# Mutating an antibody Fv against a heavy-metal-associated domain

A tryptophan sits on a β-strand at almost the very start of the target, a heavy-metal-associated domain-containing protein from Arenibacter. The binder is an antibody Fv. Every structure and change in binding described here is predicted, not measured.

Target: MWAVAKIQHLKTDADRLKIIRNLNRILDIRVVDVDVLEGKLFFRYKNSFAFEQAKRELYRIGYPMITYTRSGEPNESTDQSYWT

Starting design: VH: EVQLVESGAEVKKPGASVKVSCKASGYGFLDFPIHWVRQAPGQRLEWMGWIAIPMDYPKYSQKFQDRVTITRDTSASTAYMELSSLRSEDTAIYYCARDLEPSWDTRRRFDHIAIAYWGQGTLVTVSS VL: QSALTQPASVSGSPGQSITISCTGTSSDVGLSNYVSWFQQHPGKAPKLMLYDASKRSSGVSSRFSGSKSGNTASLTISGLQAEDEADYYCSSVTSNGRWVFGGGTKLTVL

This is the structural model for those sequences.
């Protein structure tokens, strides 16, 4: 399964490296690309639990998901973490 | 079985454009990026760019960014590379290639993207 | 943009071990374990031999091994055989997410 997410605060190569280092420590996550110019992250995940781990880790390190698209889902989804 | 089948050889004049196709089969086309790599006769491999198929946002090498366009047609399971303003030094074999499958082995905590499956190559000859 | 540095050629006799170096910078080879090695026979497409600096691709002989230290990666072929005569390329990924290849090494089996 794959996801493409727009990431808040992703502006520099230092941000890219921090995201890669932290997400690649998650057992069932594989980072494919981090695009600084578009502020986007492309990653593979084994299951929905791994996807939620990636979302929580990104929030924890200061790079929250804003929106995302996943394999088998035709429409972009909004992360509700910013509501409160 | 993963297969990448490229379009046939082409002969072009300087200043023209060429568009090479790469038809993928044996896997879910959206699941993996496609790379474009060229090799001039007797020369090294040169990475031209890639496309993460779901993003439809290609990334290009700095050398080629002004002349290359990488696209895809998801309904045809086909990627394309177009190189414009051709010169004689653009005479090369052009390969499409797919990334390696991720390993979900729990003992391997880091698994990287590697260029693994290659098309047969398309010879583009640019001559006057 | 700059090619990774490989020796232009190496040679060995059957049964020997040889090592091919691949030197980049802290922004590519030194940045991560994102190093791959490719074998290319004349007239053929490249074949992925190693990835992640040291992991063998499926079906690749254990005679092929890899390592990385600092900005230099190494491919070692033990028990050299005539079929190993080919061109070898390394690749890495830069800090901005672009791929770069080495200049290639011609291996001759004497």
């Amino acid at each position: 399964m794959w996801a493409v997410a727009k990431i808040q605060h992703l502006k520099t190569d230092a941000d890219r490296l921090k995201i890669i280092r932290n997400l690649n420590r998650i057992l069932d996550i594989r980072v494919v690309d981090v695009d600084v110019l578009e502020g986007k992250l492309f990653f593979r995940y084994k299951n929905s639990f791994a996807f939620e781990q990636a979302k929580r880790e990104l929030y924890r390190i200061g790079y929250p998901m804003i929106t995302y698209t996943r394999s088998g889902e035709p429409n972009e989804s909004t992360d509700q973490s910013y509501w409160t | 079985e993963v297969q990448l089948v490229e379009s046939g050889a082409e002969v072009k004049k300087p200043g023209a454009s060429v568009k090479v196709s790469c038809k993928a089969s044996g896997y879910g086309f959206l699941d993996f990026p496609i790379h474009w790599v060229r090799q001039a006769p007797g020369q090294r491999l040169e990475w031209m760019g890639w496309i993460a198929i779901p993003m439809d946002y290609p990334k290009y090498s700095q050398k080629f960014q002004d002349r290359v366009t990488i696209t895809r047609d998801t309904s045809a399971s086909t990627a394309y590379m177009e190189l414009s303003s051709l010169r004689s030094e653009d005479t090369a074999i052009y390969y499409c290639a797919r990334d390696l499958e991720p390993s979900w082995d729990t003992r391997r905590r880091f698994d990287h993207i590697a260029i693994a499956y290659w098309g047969q190559g398309t010879l583009v000859t640019v001559s006057s | 943009q700059s090619a990774l540095t490989q020796p232009a050629s190496v040679s060995g006799s059957p049964g020997q071990s040889i090592t091919i170096s691949c030197t980049g910078t802290s922004s590519d080879v030194g940045l991560s374990n994102y190093v791959s090695w490719f074998q290319q026979h004349p007239g053929k497409a490249p074949k992925l031999m190693l990835y992640d600096a040291s992991k063998r691709s499926s079906g690749v002989s254990s005679r092929f091994s890899g390592s990385k230290s600092g900005n230099t990666a190494s491919l070692t072929i033990s028990g050299l055989q005539a079929e190993d005569e080919a061109d070898y390329y390394c690749s890495s990924v830069t800090s901005n997410g672009r791929w770069v290849f080495g200049g290639g090494t011609k291996l001759t089996v004497l």

H: and L: mark the binder's heavy and light chains, each numbered sequentially; unprefixed residues are the target's. Each trial mutates the reference, the best design so far. The first reference is the starting design, which has no reliable bound pose.

## Trial 1: H:phenylalanine 110 to leucine, H:aspartate 111 to serine

These mutations produce essentially unaltered predicted binding. Removing a ring and a charge from CDR-H3 leaves the pose unresolved, and neither mutation is kept.

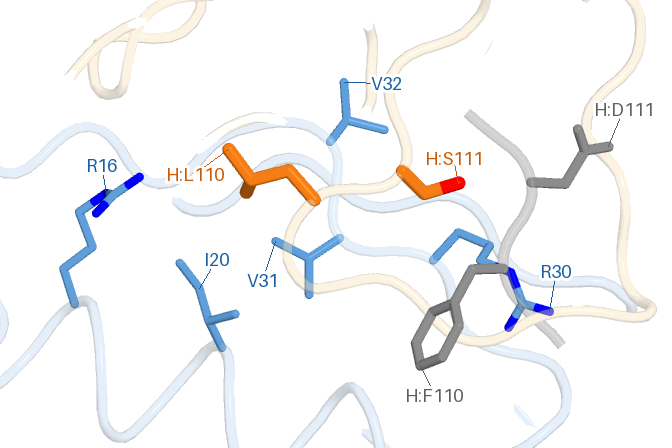
H:phenylalanine 110 to leucine and H:aspartate 111 to serine near Arg16, Ile20 and Arg30, with old side chains gray, new ones orange and target residues blue. Throughout, dashed lines are the polar contacts of just the one model drawn; the text follows the consensus of the predictions, so the two can differ.

## Trial 2: H:tryptophan 104 to tyrosine, H:isoleucine 113 to tryptophan

In the model, this pair renders the binder less sticky toward the target. One CDR-H3 side chain shrinks and another grows, but without a dependable pose, contacts cannot explain the loss.

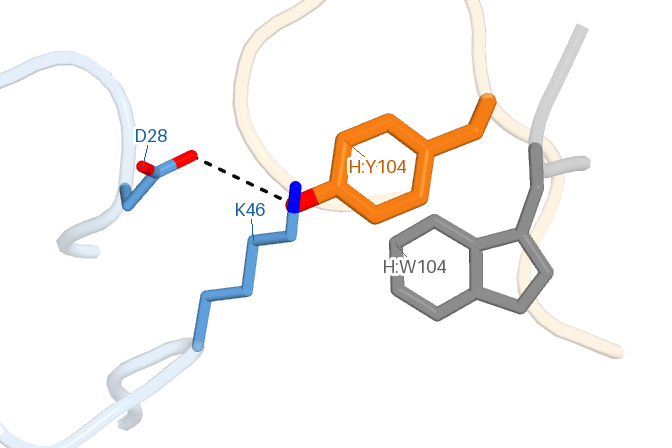
H:tryptophan 104 to tyrosine, with Asp28 and Lys46.

## Trial 3: H:serine 103 to aspartate, H:threonine 106 to valine

This variant's affinity is estimated to be close to the reference's. Contacts can now be read in CDR-H3: H:Val106 rests against the similarly nonpolar Leu27, and H:Asp103 grazes Arg30. Neither mutation is retained.

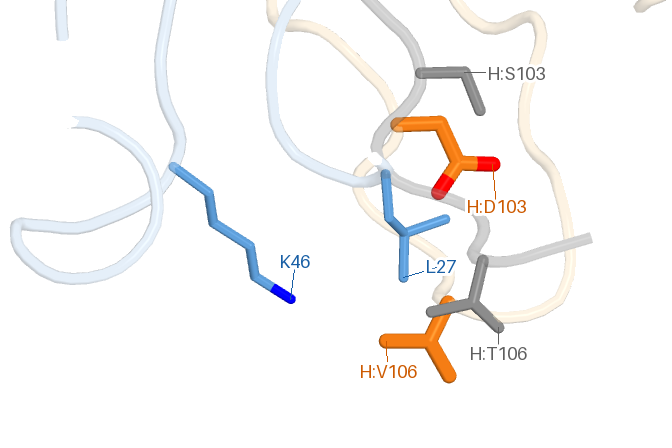
H:serine 103 to aspartate and H:threonine 106 to valine, with Leu27 and Lys46.

## Trial 4: H:aspartate 111 to tyrosine, L:glycine 97 to tryptophan

Compared with the reference, these mutations produce looser predicted binding. Both CDR3 loops gain a bulky ring, and the placement remains too uncertain to show a cause.

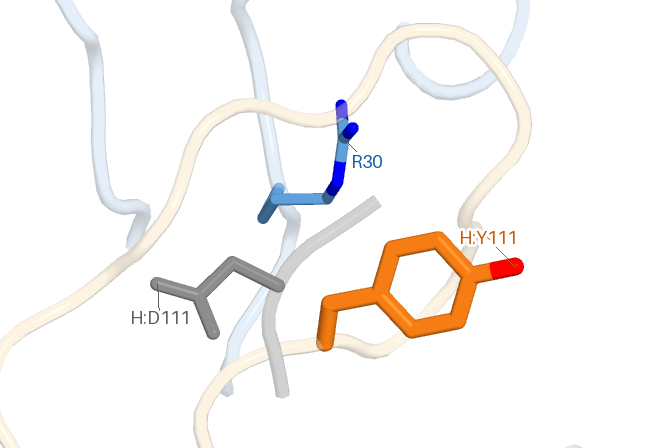
H:aspartate 111 to tyrosine, with Arg30.

## Trial 5: H:proline 33 to glutamine, H:aspartate 111 to tyrosine, L:glycine 97 to aspartate

Once these three are introduced, the Fv is expected to be a weaker binder. No trustworthy pose emerges. Both setbacks with H:Tyr111 also replace L:Gly97, so their effects cannot be separated.

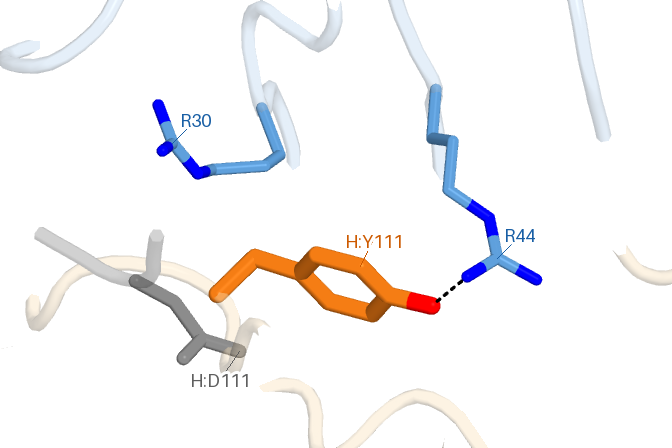
H:aspartate 111 to tyrosine, with Arg30 and Arg44.

## Trial 6: H:leucine 100 to tyrosine, H:threonine 106 to asparagine

What this pair produces is much the same computed binding. In CDR-H3, H:Tyr100 finds no lasting partner and H:Asn106 only brushes Arg30. The reference stands.

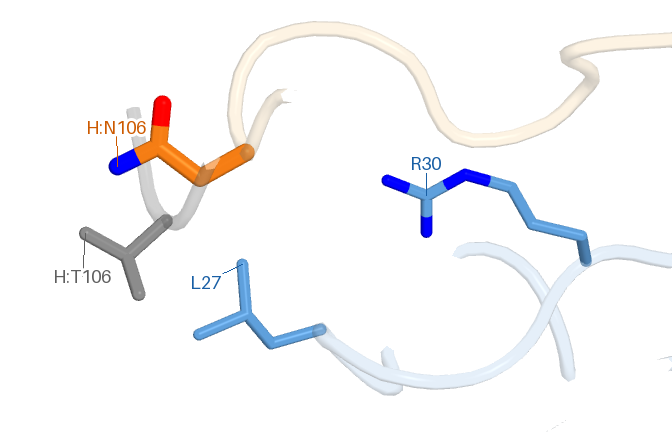
H:threonine 106 to asparagine, with Leu27 and Arg30.

## Trial 7: H:arginine 108 to proline, L:tyrosine 34 to isoleucine

These mutations leave the modelled binder about as sticky as before. H:Pro108 lies against Asn24, Arg25, Ile26 and Leu27, where a target helix runs into a loop, while L:Ile34 in CDR-L1 makes no stable contact. The packing brings no clear gain, and the pair is dropped.

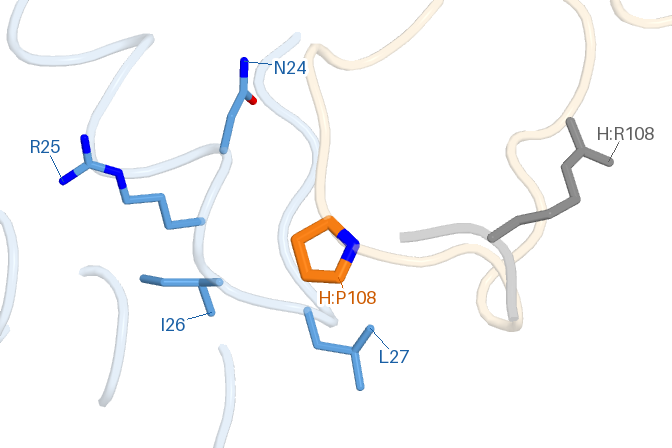
H:arginine 108 to proline, with Asn24, Arg25, Ile26 and Leu27.

## Trial 8: H:proline 54 to glycine, L:glycine 97 to tyrosine

The estimated affinity of this variant is lower than the reference's. CDR-H2 loses a rigid residue and CDR-L3 a flexible one, but the pose stays undefined and offers no explanation.

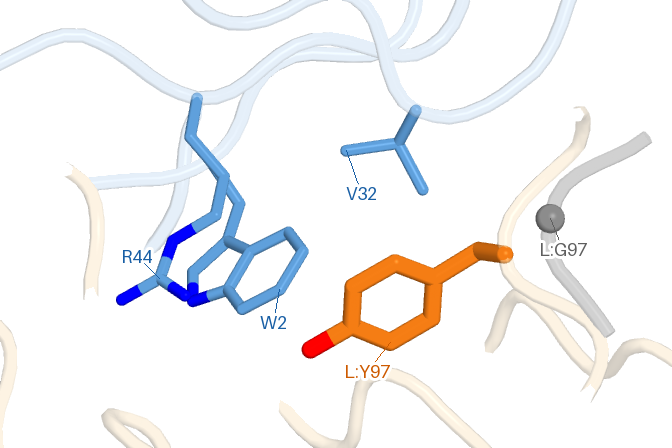
L:glycine 97 to tyrosine, with Trp2, Val32 and Arg44.

## Trial 9: H:proline 33 to leucine, H:proline 102 to aspartate

Against the reference, this pair produces far tighter predicted binding. Where there was no reliable pose, H:Leu33 in CDR-H1 now packs against Trp2, and H:Asp102 in CDR-H3 forms a salt bridge with Arg30.

Leucine suits the broad face of an indole, and a carboxylate complements arginine. Removing two prolines may also let the loops rearrange. Credit cannot be divided, and both mutations enter the new reference.

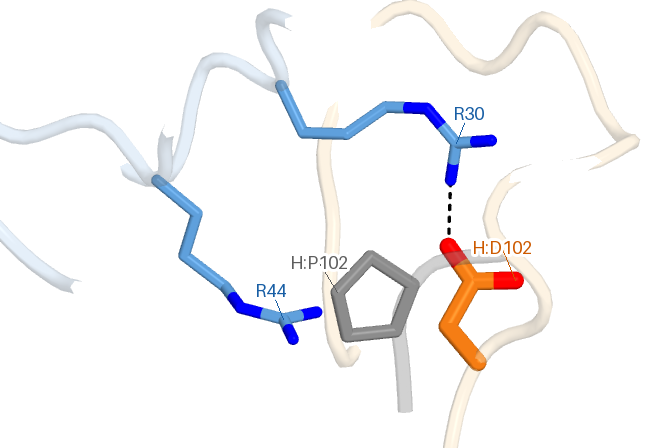
H:proline 102 to aspartate, with Arg30 and Arg44.

## Trial 10: H:methionine 55 to leucine, L:asparagine 96 to serine

With these mutations, the Fv becomes a tighter binder in the prediction. In CDR-H2, H:Leu55 keeps methionine's contacts with Trp2, Val4, Arg70 and Ser71, adds Ala3, and gives up Phe42 and Thr69. In CDR-L3, L:Ser96 meets Leu37, whereas asparagine skimmed Arg16 and Asp33.

The pose shifts too: H:Tyr57 moves its hydrogen bond from Asp33 to Lys40, and H:Leu33 reaches Val32. The gain may reflect this overall reseating on the strands. Both mutations are carried forward.

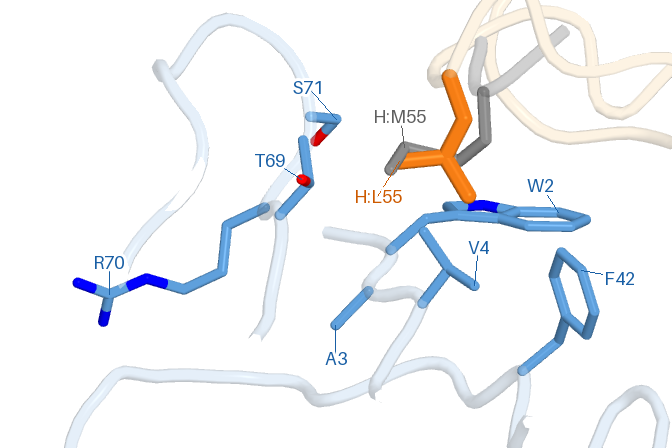
H:methionine 55 to leucine, with Trp2, Val4, Phe42, Arg70 and their neighbours.

## Trial 11: H:arginine 107 to lysine, L:serine 95 to leucine

What these mutations produce is far weaker predicted binding. Neither residue at H:107 holds a contact. L:Ser95, however, hydrogen-bonds to Asp13, packs against Val36 and pairs with its backbone; leucine trades all this for a backbone hydrogen bond to Arg16. That points to the lost serine, although it is not tested alone.

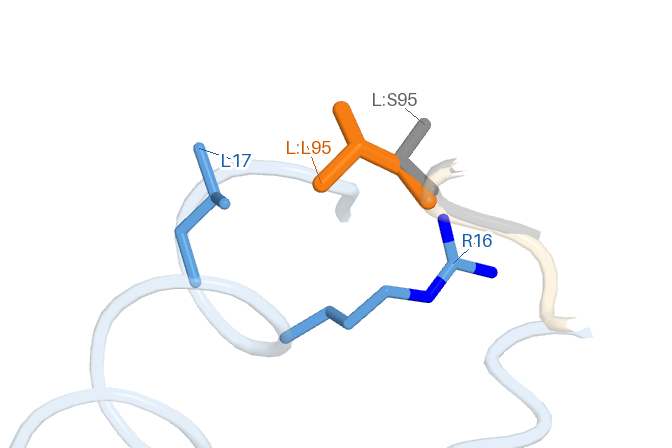
L:serine 95 to leucine, with Arg16 and Leu17.

## Trial 12: H:arginine 107 to lysine, H:phenylalanine 110 to leucine, L:serine 57 to proline

Together, these render the modelled binder stickier toward the target. Unlike the arginine it replaces, H:Lys107 engages, hydrogen-bonding to the backbone of Asn24 and Ile26 and packing against Asn24 and Arg30, despite the latter's like charge. H:Leu110 leaves phenylalanine's polar partner, Asn24, for Ile20 and Val31, a better match for a nonpolar side chain. Position L:57, in CDR-L2, has no steady contact before or after.

H:Asp111 also gains a backbone pairing with Val31, while H:Asp102 loses a salt bridge to Arg44. Lysine and leucine each appeared earlier without a gain, so their value probably depends on context. All three mutations join the reference.

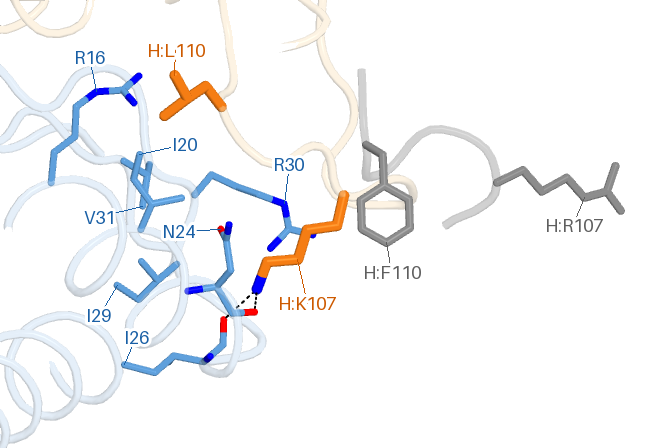
H:arginine 107 to lysine and H:phenylalanine 110 to leucine, with Ile20, Asn24, Ile26, Arg30 and Val31.

## Trial 13: H:leucine 55 to tyrosine, H:leucine 110 to lysine, L:serine 96 to alanine

This variant's affinity is estimated to be far below the reference's. The pose is no longer reliable. Two nonpolar contacts are altered at once, H:Leu55 by Trp2 and H:Leu110 by Ile20 and Val31, along with the lightly engaged L:Ser96. A charge on the Ile20 patch is a plausible liability.

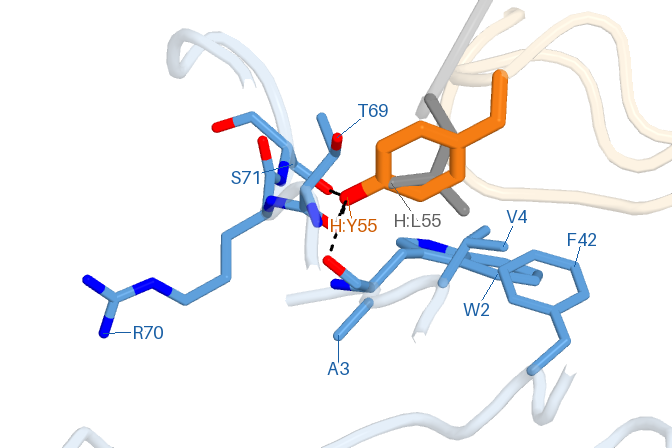
H:leucine 55 to tyrosine, with Trp2, Val4, Phe42 and their neighbours.

## Trial 14: H:threonine 106 to isoleucine, L:glycine 97 to alanine

Relative to the reference, this pair produces much looser computed binding. Both original residues contact the target only faintly. H:Ile106 adds a backbone hydrogen bond to Arg30, and L:Ala97 grazes Val32 as well as Asp33.

H:Asp102 gains salt bridges to Arg30 and Arg44, but H:Arg108 comes close to the like-charged Arg30. CDR-H2 loses the H:Tyr57–Lys40 hydrogen bond, the H:Lys59–Asp35 salt bridge and the H:Leu55–Arg70 contact. These indirect losses may outweigh the gains.

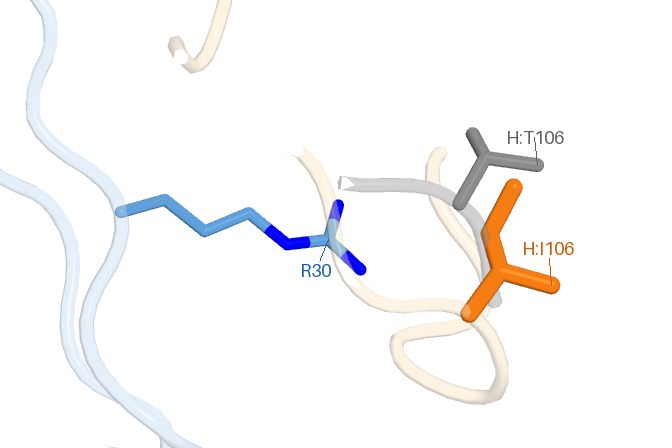
H:threonine 106 to isoleucine, with Arg30.

## Trial 15: H:phenylalanine 32 to histidine, L:serine 95 to leucine

Once these are introduced, the Fv is predicted to be a weaker binder. Either ring at H:32, in CDR-H1, just brushes Trp2. L:Leu95 lies against Asp13 but cannot replace serine's hydrogen bond, again suggesting that this carboxylate prefers a hydroxyl.

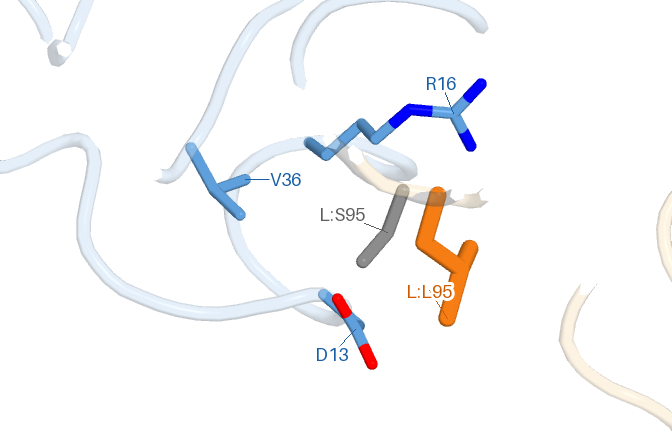
L:serine 95 to leucine, with Asp13, Arg16 and Val36.

## Trial 16: H:arginine 109 to isoleucine, H:aspartate 111 to serine

These mutations produce roughly unaltered predicted binding. H:Ile109 loses arginine's packing against Ile20 but keeps the backbone hydrogen bond to Asn24. H:Ser111 gives up the Arg44 salt bridge and Arg30 packing, keeps the backbone pairing with Val31, and adds another hydrogen bond to that backbone.

H:His112 now hydrogen-bonds to Arg44, perhaps compensating. The backbone appears to do much of the work here. The reference is unchanged.

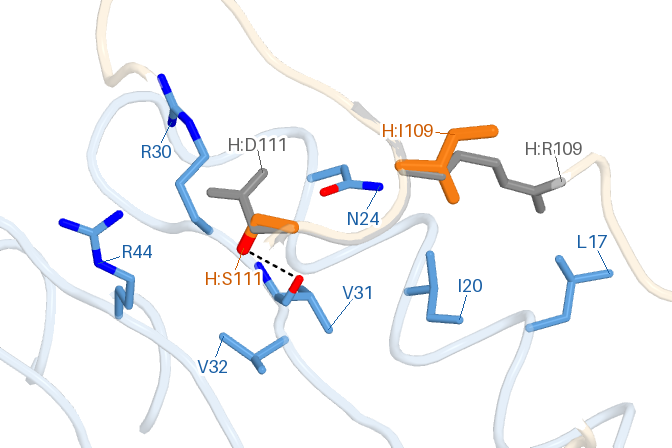
H:arginine 109 to isoleucine and H:aspartate 111 to serine, with Ile20, Asn24, Val31 and Arg44.

## Trial 17: H:leucine 55 to tyrosine, H:lysine 107 to arginine, L:serine 96 to tyrosine

In the model, this trio renders the binder far less sticky. H:Tyr55 keeps leucine's contacts, adds Thr69, and hydrogen-bonds to the backbone of Trp2, Ala3 and Ser71. But H:Arg107 loses lysine's hydrogen bonds and merely skims Arg30.

L:Tyr96 packs against Val36 in place of serine's light contacts, while nearby L:Arg98 loses its salt bridges to Asp35 and Glu38. Richer contacts at one position apparently cannot offset the losses in both CDR3 loops.

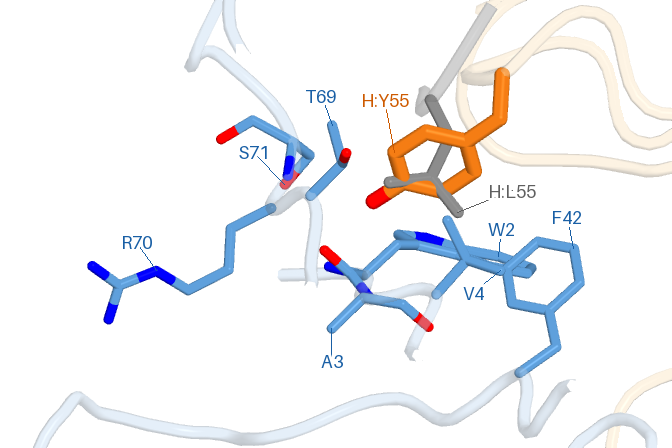
H:leucine 55 to tyrosine, with Trp2, Ala3, Thr69, Ser71 and their neighbours.

## Trial 18: H:leucine 33 to methionine, H:leucine 110 to methionine, L:serine 95 to glutamine

The affinity estimated for this variant is lower than the reference's. H:Met33 still meets Trp2, but H:Met110 holds Ile20 without Val31. L:Gln95 exchanges the Asp13 hydrogen bond for a backbone one to Arg16, so polarity alone may not suffice there. The pose shifts, H:Tyr57 returns from Lys40 to Asp33, and the H:Lys59–Asp35 salt bridge breaks.

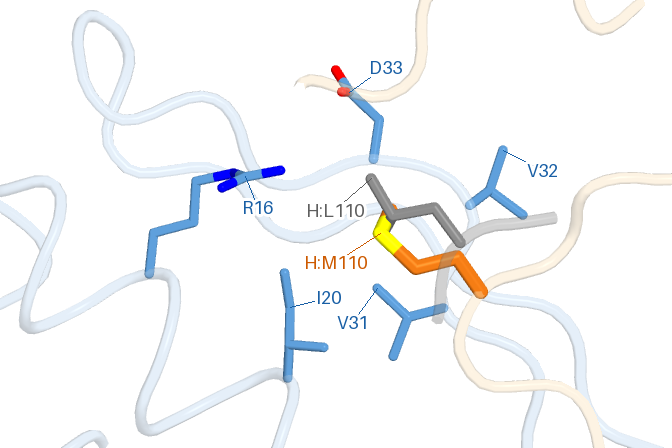
H:leucine 110 to methionine, with Ile20, Val31 and their neighbours.

## The final design

The best design is that of trial 12, with a confidently modelled interface and far stronger predicted binding than the start. It carries H:Leu33, H:Leu55, H:Asp102, H:Lys107, H:Leu110, L:Pro57 and L:Ser96.

Final design: VH: EVQLVESGAEVKKPGASVKVSCKASGYGFLDFLIHWVRQAPGQRLEWMGWIAIPLDYPKYSQKFQDRVTITRDTSASTAYMELSSLRSEDTAIYYCARDLEDSWDTKRRLDHIAIAYWGQGTLVTVSS VL: QSALTQPASVSGSPGQSITISCTGTSSDVGLSNYVSWFQQHPGKAPKLMLYDASKRPSGVSSRFSGSKSGNTASLTISGLQAEDEADYYCSSVTSSGRWVFGGGTKLTVL

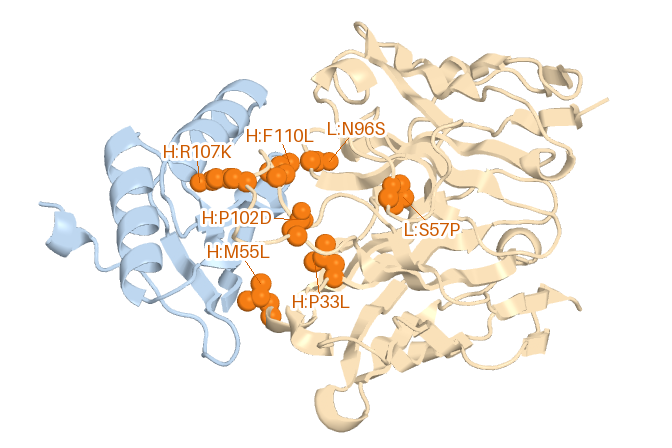
The final complex, with the target pale blue, the binder pale orange and side chains that differ from the start as orange spheres.

## What this target wants

The predictions favor nonpolar cover for the strands around Trp2, Val4 and Phe42, supplied by H:Leu33 and H:Leu55 with H:Trp50, H:Ala52, H:Pro54, H:Tyr57 and H:His112. They also favor leucine at H:110 for Ile20 and Val31. The large ring of H:Trp104 spans Asp28 to Arg30 and Arg44 to Lys46.

Around this packing, the preferred polar contacts are H:Lys107 to the backbone of Asn24 and Ile26, H:Tyr57 to Lys40, and the small hydroxyl of L:Ser95 to Asp13. The acidic patch takes positive charges: H:Lys59 for Asp33 and Asp35, and L:Arg98 for Asp35 and Glu38. H:109 and H:111 bond through their backbones and tolerate some side-chain change. H:Asp102 arrives with the largest gain, but its salt bridges do not persist.

The predictions argue against enlarging L:Ser95, replacing L:Gly97, or placing tyrosine at H:55 or lysine at H:110. Each was tested only alongside other mutations, so these cautions are inferences. New contacts appear to be worth little when they cost the established ones.